Redesigning a minibinder for an ImmA/IrrE family metallo-endopeptidase

The target was an ImmA/IrrE family metallo-endopeptidase from Levilactobacillus bambusae.

Target sequence: MMEQIMTDLMNYAFDHQINVILTKDLPVTTVSITKVKLRTVIINTRYYIPEQIPLQFAHEIGHVIHNDDAARPLAFTSIYSDSKLEKSAHTWAIKKLLPYYLEDKEPEYINAYDFMESFAIPGHLYPVVVNAIHEAYCS

Starting minibinder: SFGKVKEIIFFRSEKTGRLGYHLIDENGDIVASGPAEPEDIEYDKKNWKEVIKKYKENLPEEIKELLKELKKLR

In silico complex, binder last:
Amino acid sequence: MMEQIMTDLMNYAFDHQINVILTKDLPVTTVSITKVKLRTVIINTRYYIPEQIPLQFAHEIGHVIHNDDAARPLAFTSIYSDSKLEKSAHTWAIKKLLPYYLEDKEPEYINAYDFMESFAIPGHLYPVVVNAIHEAYCS
Amino acid sequence: SFGKVKEIIFFRSEKTGRLGYHLIDENGDIVASGPAEPEDIEYDKKNWKEVIKKYKENLPEEIKELLKELKKLR
Repeated sequence: MMEQIMTDLMNYAFDHQINVILTKDLPVTTVSITKVKLRTVIINTRYYIPEQIPLQFAHEIGHVIHNDDAARPLAFTSIYSDSKLEKSAHTWAIKKLLPYYLEDKEPEYINAYDFMESFAIPGHLYPVVVNAIHEAYCS
Repeated sequence: SFGKVKEIIFFRSEKTGRLGYHLIDENGDIVASGPAEPEDIEYDKKNWKEVIKKYKENLPEEIKELLKELKKLR
């Protein structure tokens, strides 16, 4: 699951002309970041919460896809932000991850909190997760 | 700084037809990915180290500087 998600995100980024750097040279506490105008995402593969790396990756891709002009020093702190700019990237990232959680589960076993634990999604994003699950069932 | 890059792999997306590269470190892990130039996929064994060097040097200077600064943080 995690390896397939990372591979799919790599392919998505490449198909959208996004440069990806998967670095081992950063401190384990340094969040992944993006340079939107350079269409470049920098992923810390040694992040101390490895379950969150796919969320970080999808979130940073989301900033490039939405052409967000606001430069942020550290993208992980943006995951904890409620700004309108970050809400678009949060929604995009959660919608990218959700199918992997849903794929092997019957609808009655779907749990928003369980999905969030699987990817270490920050708790303040619960409303975004609930909306994404609702939209998946209405399609 | 990417550590020791051992190999470069070129690929073509079946979806878009665009050429890409992966830089591979000594542990077999991908450490960078991005667009590739068509002339670089025809390299021979004499030039493969120069091709790796080209793609390591092609990163924007702003990205290289950022990586150096982040490495200095805790």

All structures and outcomes here came from computational prediction, and none was confirmed by experiment.

Trial 1. S1K ranked lower than the starting design, which remained the parent, the best design so far and the basis for the next change. The binder's first residue, a loop serine, had only grazed target D25. A lysine might seem a natural partner for that aspartate, but the variant could not be placed on the target with confidence, so the cause of the drop was unclear.

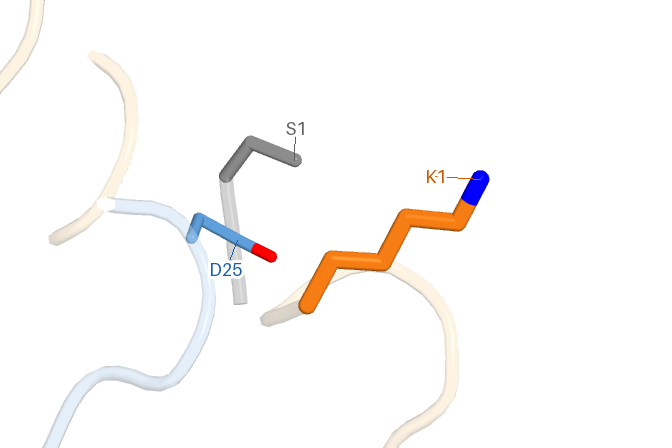
S1K near target D25, with the variant laid onto the parent's pose, the old side chain in gray, the new one in orange and the target residue in blue. Dashes in these pictures mark polar contacts in a single prediction; the text follows the consensus of the predictions, so the two can differ.

Trial 2. F2K/L59F ranked about level with the parent and was not kept. In the binder's opening loop, F2 had rested against target I21, whereas lysine merely brushed target D25. In helix 2, the new F59 covered target I21 as the leucine had. Binder I30 also gained contact with target M10, and binder L66 with target P73, so gains and losses may have cancelled.

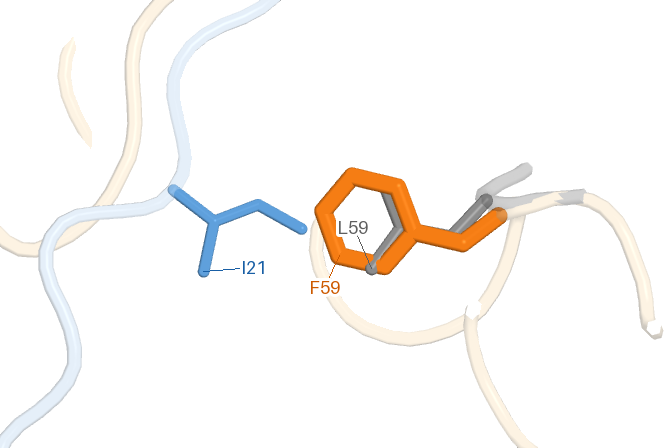
L59F beside target I21.

Trial 3. R18L left predicted binding essentially unchanged, and the parent stayed. The arginine in strand 2 had lain against target F14 and Q17 and hydrogen-bonded to the backbone of target D15. Leucine retained only the F14 contact, while binder S1 picked up a hydrogen bond to target D25. Nonpolar contact with the aromatic ring may have been the main contribution of this position.

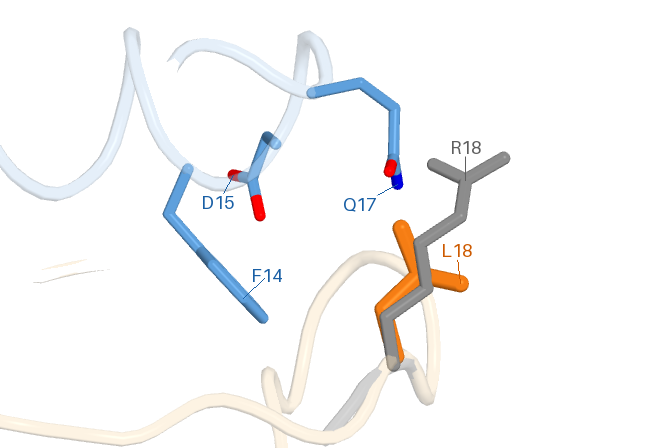
R18L with target F14, D15 and Q17.

Trial 4. K15S/A32V made no real difference to the ranking and was set aside. At binder loop position 15, lysine and serine alike sat at the edge of contact with target D15. In strand 3, alanine had skimmed target V20, I21 and L22, and the larger valine still only skimmed V20 and I21. Neither change made or broke a substantial contact.

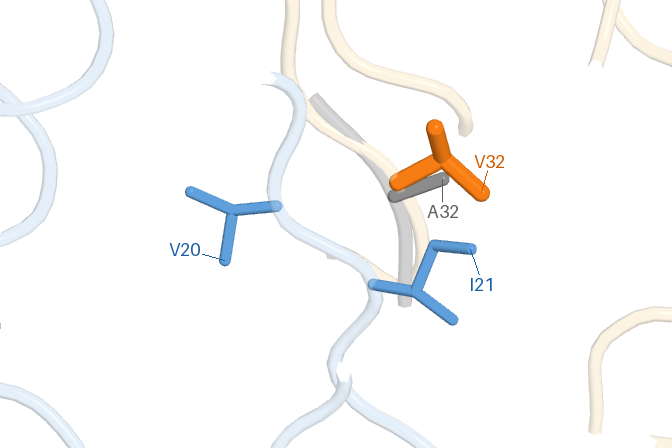
A32V next to target V20 and I21.

Trial 5. G3L was predicted to improve binding, and the variant became the parent. The loop glycine had been in faint contact with target D25, while leucine lay lightly against target I21. Binder F2 lost its hold on I21, and binder L66 came away from target K35. Leucine may have suited the nonpolar surface around I21 or restrained a flexible loop, but the contacts alone did not explain the gain.

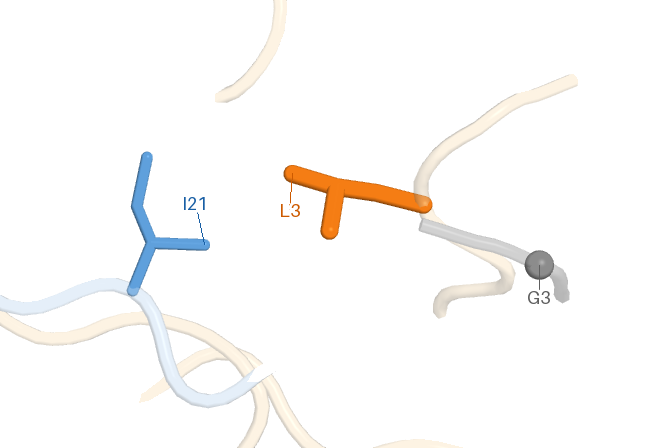
G3L near target I21, with the old binder laid onto the new pose.

Trial 6. T16K/G20V/I63Q ranked far worse and was discarded. In the parent, loop residue T16 had hydrogen-bonded to target D15, G20 in strand 2 had just reached target F14, and I63 in helix 2 had nestled among target K35, L38, T40 and I42. The variant had no reliable predicted placement. Polar glutamine could have disrupted the largely nonpolar seat of I63, valine could have crowded F14, or the threonine's bond could have mattered, but the trial did not separate these possibilities.

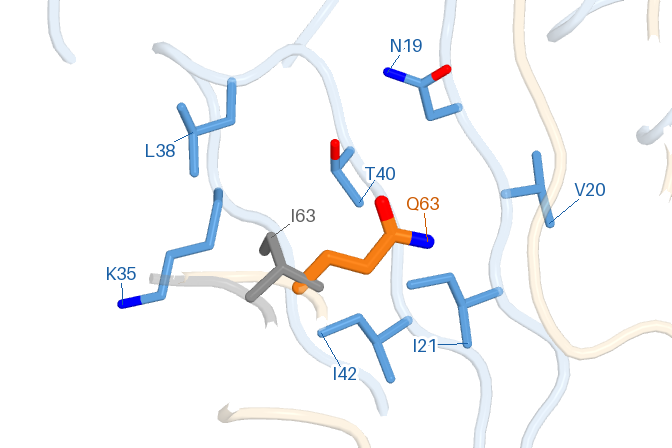
I63Q laid onto the parent's pose, among target residues including I21, K35, L38, T40 and I42.

Trial 7. With P35Q, the design was expected to be a stronger binder, and the change was carried forward. Proline in strand 3 had made only glancing contact with target F14 and N19. Glutamine settled against target F14 and Q17 and hydrogen-bonded to the F14 backbone, suggesting that its reach and amide group suited this mixed polar and nonpolar surface. Elsewhere, binder R74 met target P27, and binder T16 lost its hydrogen bond to target D15.

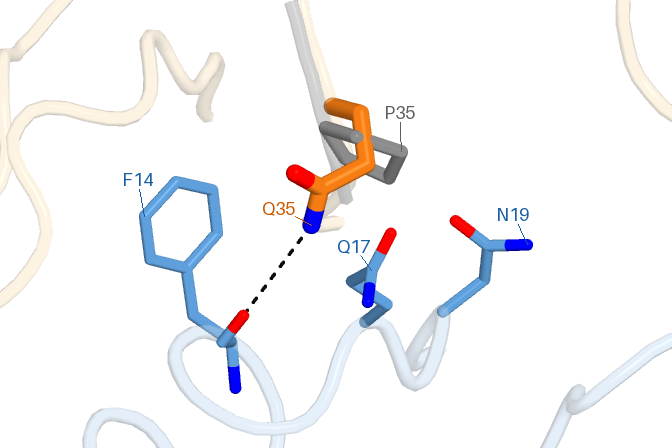
P35Q with target F14, Q17 and N19.

Trial 8. P38K/L73E ranked much the same as the parent and was not adopted. Position 38 in binder helix 1 had no lasting contact with the target as either proline or lysine. In the binder's terminal loop, glutamate grazed target P27 just as leucine had. Binder R74 lost its contact with P27, which hinted that this contact counted for little.

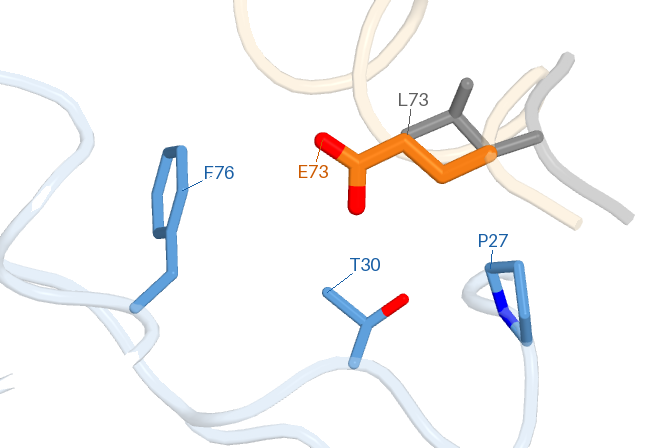
L73E near target P27, T30 and F76.

Trial 9. W48P/L73E ranked higher, and both changes entered the parent. Neither tryptophan nor proline at position 48 in helix 2 engaged the target consistently. Binder position 73 gave up its marginal contact with target P27, and binder R74 again let go of that residue. Since L73E had also appeared in the previous, neutral pair, a reshaping of the helix by proline was a plausible cause. However, W48P was never tried alone, and no new contact accounted for the result.

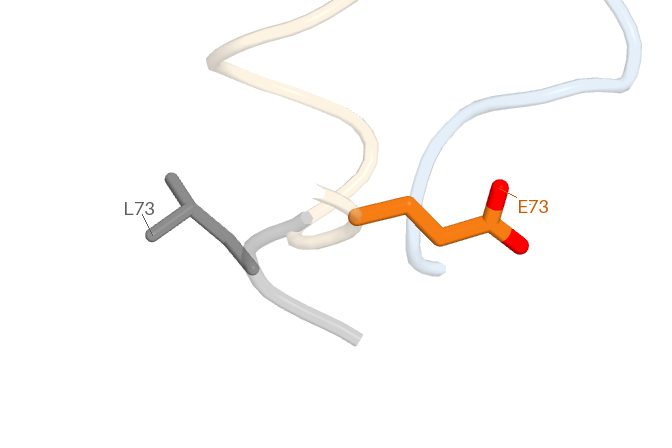
L73E with the old binder laid onto the new pose and no target residue close enough to draw.

Trial 10. D44F/N58K/P60N was predicted to improve binding, and all three changes were kept. Binder positions 44 in helix 1 and 58 in helix 2 had no stable target contact before or after, and replacing P60 in helix 2 removed a contact with target L38. The gains appeared in the binder's opening loop, where F2 formed a backbone hydrogen bond with target T23 and leaned on target L26, and L3 also met T23. Meanwhile, binder S13 lost its hydrogen bond to target D15, and binder T16 and I30 stopped packing against target D15 and L22, respectively. This suggested a shift in how the binder sat, which could not be credited to any one change.

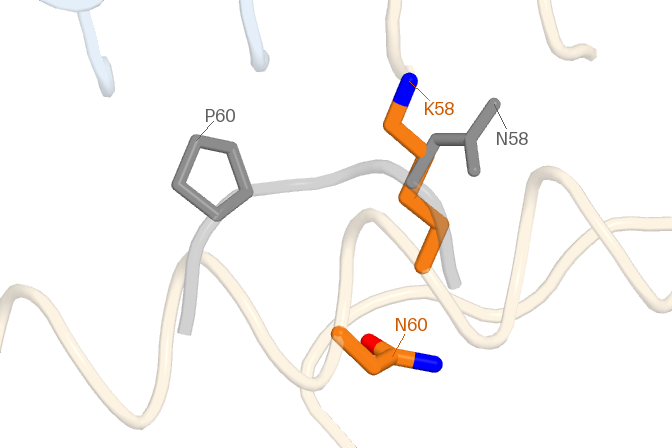
P60N and N58K, with the old binder laid onto the new pose and no target residue near enough to show.

Trial 11. P38K, this time alone, had no appreciable effect on predicted binding, so the parent was retained. As before, neither side chain at this helix 1 position made sustained contact with the target. The added positive charge apparently had no partner there.

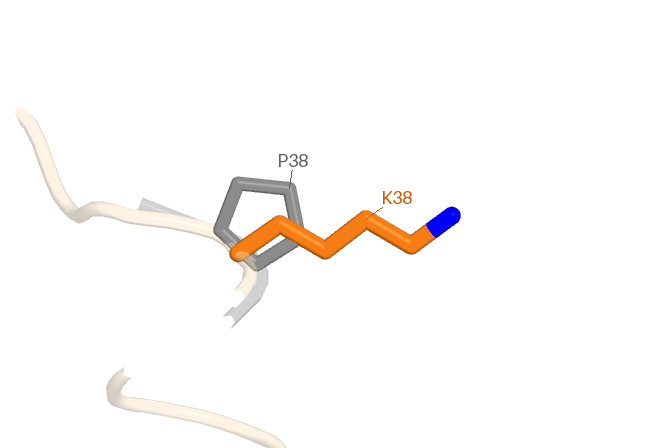
P38K, with no target residue within drawing distance.

Trial 12. L66Y ranked on a par with the parent and was not carried forward. The helix 2 leucine had sat against target K35, I42 and P73. Tyrosine instead reached target L26, T30 and I33 and hydrogen-bonded to the backbone of target V31. Binder E62 gained contact with target I21 and a salt bridge to target K35, and binder I30 met target M10. However, binder F2 lost its links to target T23 and L26, and binder L3 left target I21, so the loosened opening loop may have offset the gains.

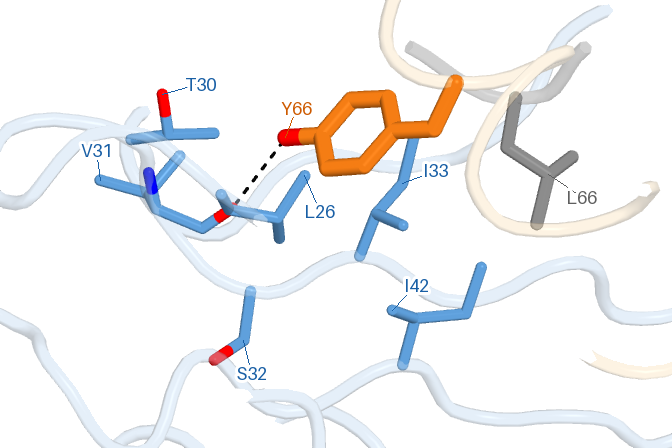
L66Y among target L26, T30, V31, S32, I33 and I42, with the old binder laid onto the new pose.

Trial 13. L70E was predicted to impair binding severely and was rejected. Leucine in helix 2 had covered target P73 and A75, whereas glutamate made only slight contact with target I33. Proline and alanine offer a carboxylate no complementary charge, so this patch probably needed a nonpolar partner. The opening loop suffered too: binder F2 lost its backbone hydrogen bond to target T23, and binder L3 parted from target I21 and T23.

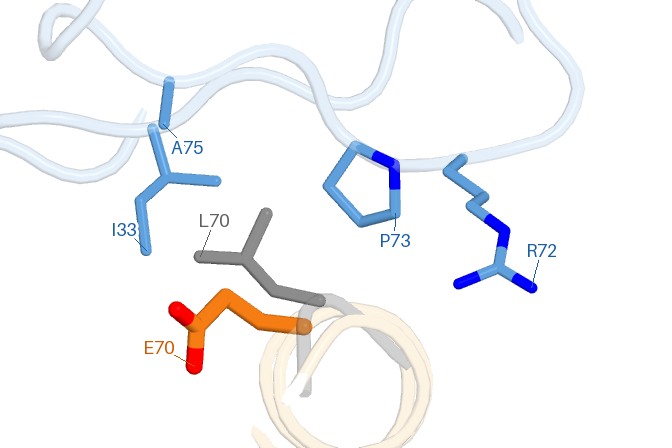
L70E with target I33, R72, P73 and A75.

Trial 14. The ranking held steady with S33T, and the parent kept its serine. This strand 3 residue paired with target V20 through a hydrogen bond between backbones, which threonine preserved. Threonine also added packing against V20, and binder T16 regained contact with target D15, without evident benefit. The backbone pairing seemed to matter more than the extra methyl group.

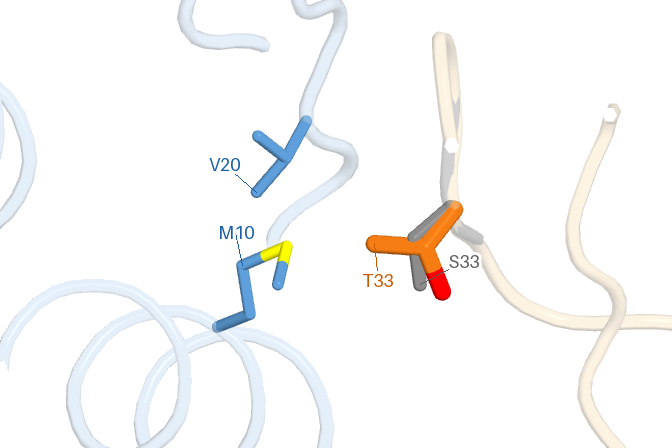
S33T beside target M10 and V20.

Trial 15. G20K/A32T/G34V was expected to be a much weaker binder and was dropped. All three original residues were small and lay just within reach of the target: G20 in strand 2 by target F14, A32 in strand 3 by target V20, I21 and L22, and G34 in the same strand by target F14 and N19. No trustworthy complex emerged for the variant. Larger side chains may have obstructed the strand pairing or disturbed the binder's fold. Both trials that replaced G20 fared very badly, though neither isolated it.

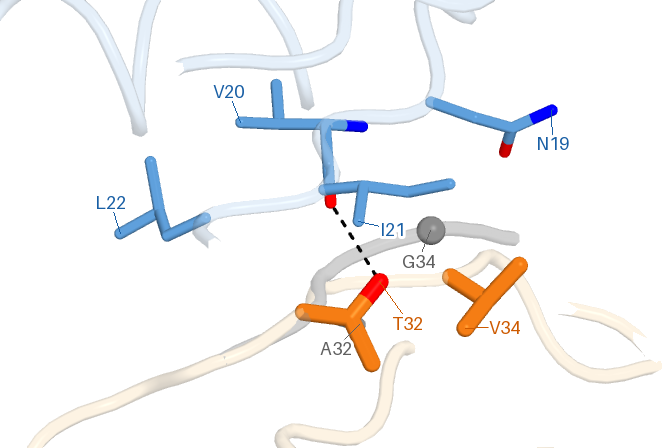
A32T and G34V alongside target N19, V20, I21 and L22.

Trial 16. L59E ranked worse, leaving the parent in place. Glutamate in helix 2 maintained the leucine's contact with target I21 and added a hydrogen bond to target N19, while binder K4 lost its salt bridge to target D25. The new bond probably did not repay the cost of putting a charge against isoleucine. That reading also fitted trial 2, where nonpolar phenylalanine had been tolerated here as part of a pair.

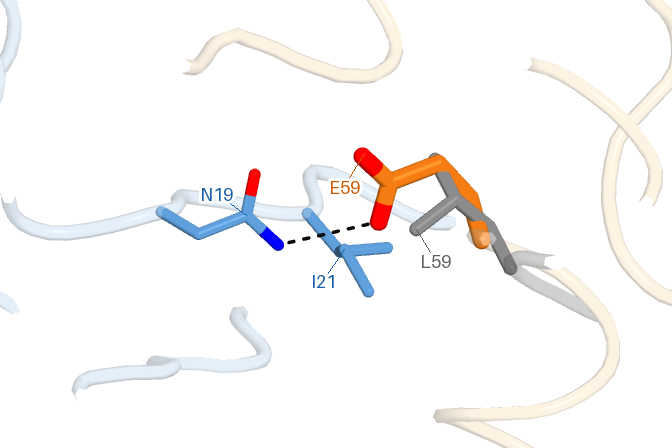
L59E with target N19 and I21.

Trial 17. K4L was predicted to impair binding and was not kept. The lysine in the binder's opening loop had formed a salt bridge with target D25, and leucine found no regular partner. Binder F2 lost its links to target T23 and L26, and binder L3 slipped off target I21. Binder I30 gained contact with target L22, and binder E62 with target I21 and K35, but these evidently fell short. The charge pair may have helped hold the whole loop in place.

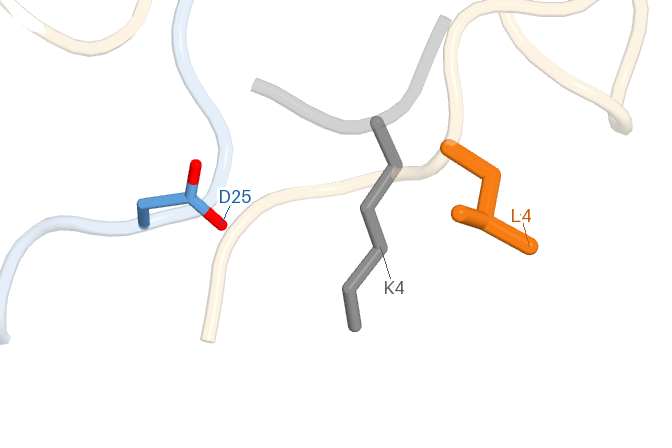
K4L near target D25.

The best design overall was the one from trial 10, which carried G3L/P35Q/D44F/W48P/N58K/P60N/L73E. It ranked far better than the starting design, and its interface was predicted with confidence.

Final sequence: SFLKVKEIIFFRSEKTGRLGYHLIDENGDIVASGQAEPEDIEYFKKNPKEVIKKYKEKLNEEIKELLKELKKER

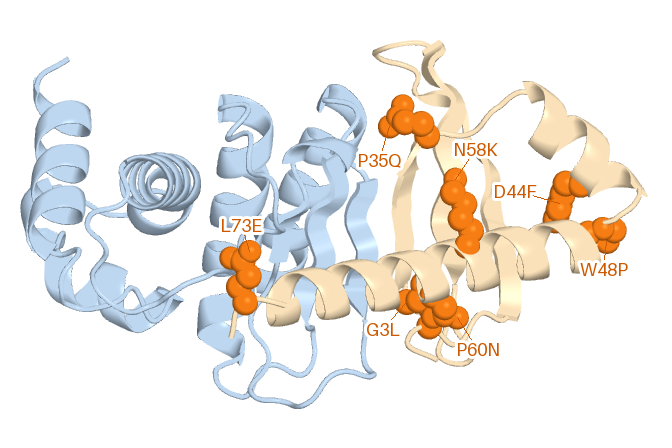
The whole final complex, with the target in pale blue, the binder in pale orange and the side chains that differ from the start as orange spheres.

Against this target, the predictions favored a binder strand paired backbone to backbone, with binder V31 and S33 bonded to target L22 and V20. Beside it, binder F11, S13, R18 and Q35 gathered around target F14. Position 35 did better with a glutamine able to reach the target backbone, while position 18 accepted leucine as well as arginine.

They also favored a nonpolar face on helix 2, with binder L59 and I63 on target I21, binder I63 and L66 on target I42, and binder L70 on target P73 and A75. In the opening loop, hydrophobic F2 and L3 covered target I21, T23 and L26. Charged residues at the interface had opposite charges to meet: binder K4 paired with target D25, binder K15 with target D15, binder D25 and D29 with target K24, and binder E69 with target K35. Of these, only K4 was tested alone.

The predictions argued against glutamate at binder positions 59 and especially 70, lysine at position 1, and removing the positive charge at position 4. Less certainly, because the changes came in groups, they favored keeping binder positions 20 and 34 small and position 63 hydrophobic. Extra contacts elsewhere brought no predicted benefit when the final design's opening loop lost its grip in exchange.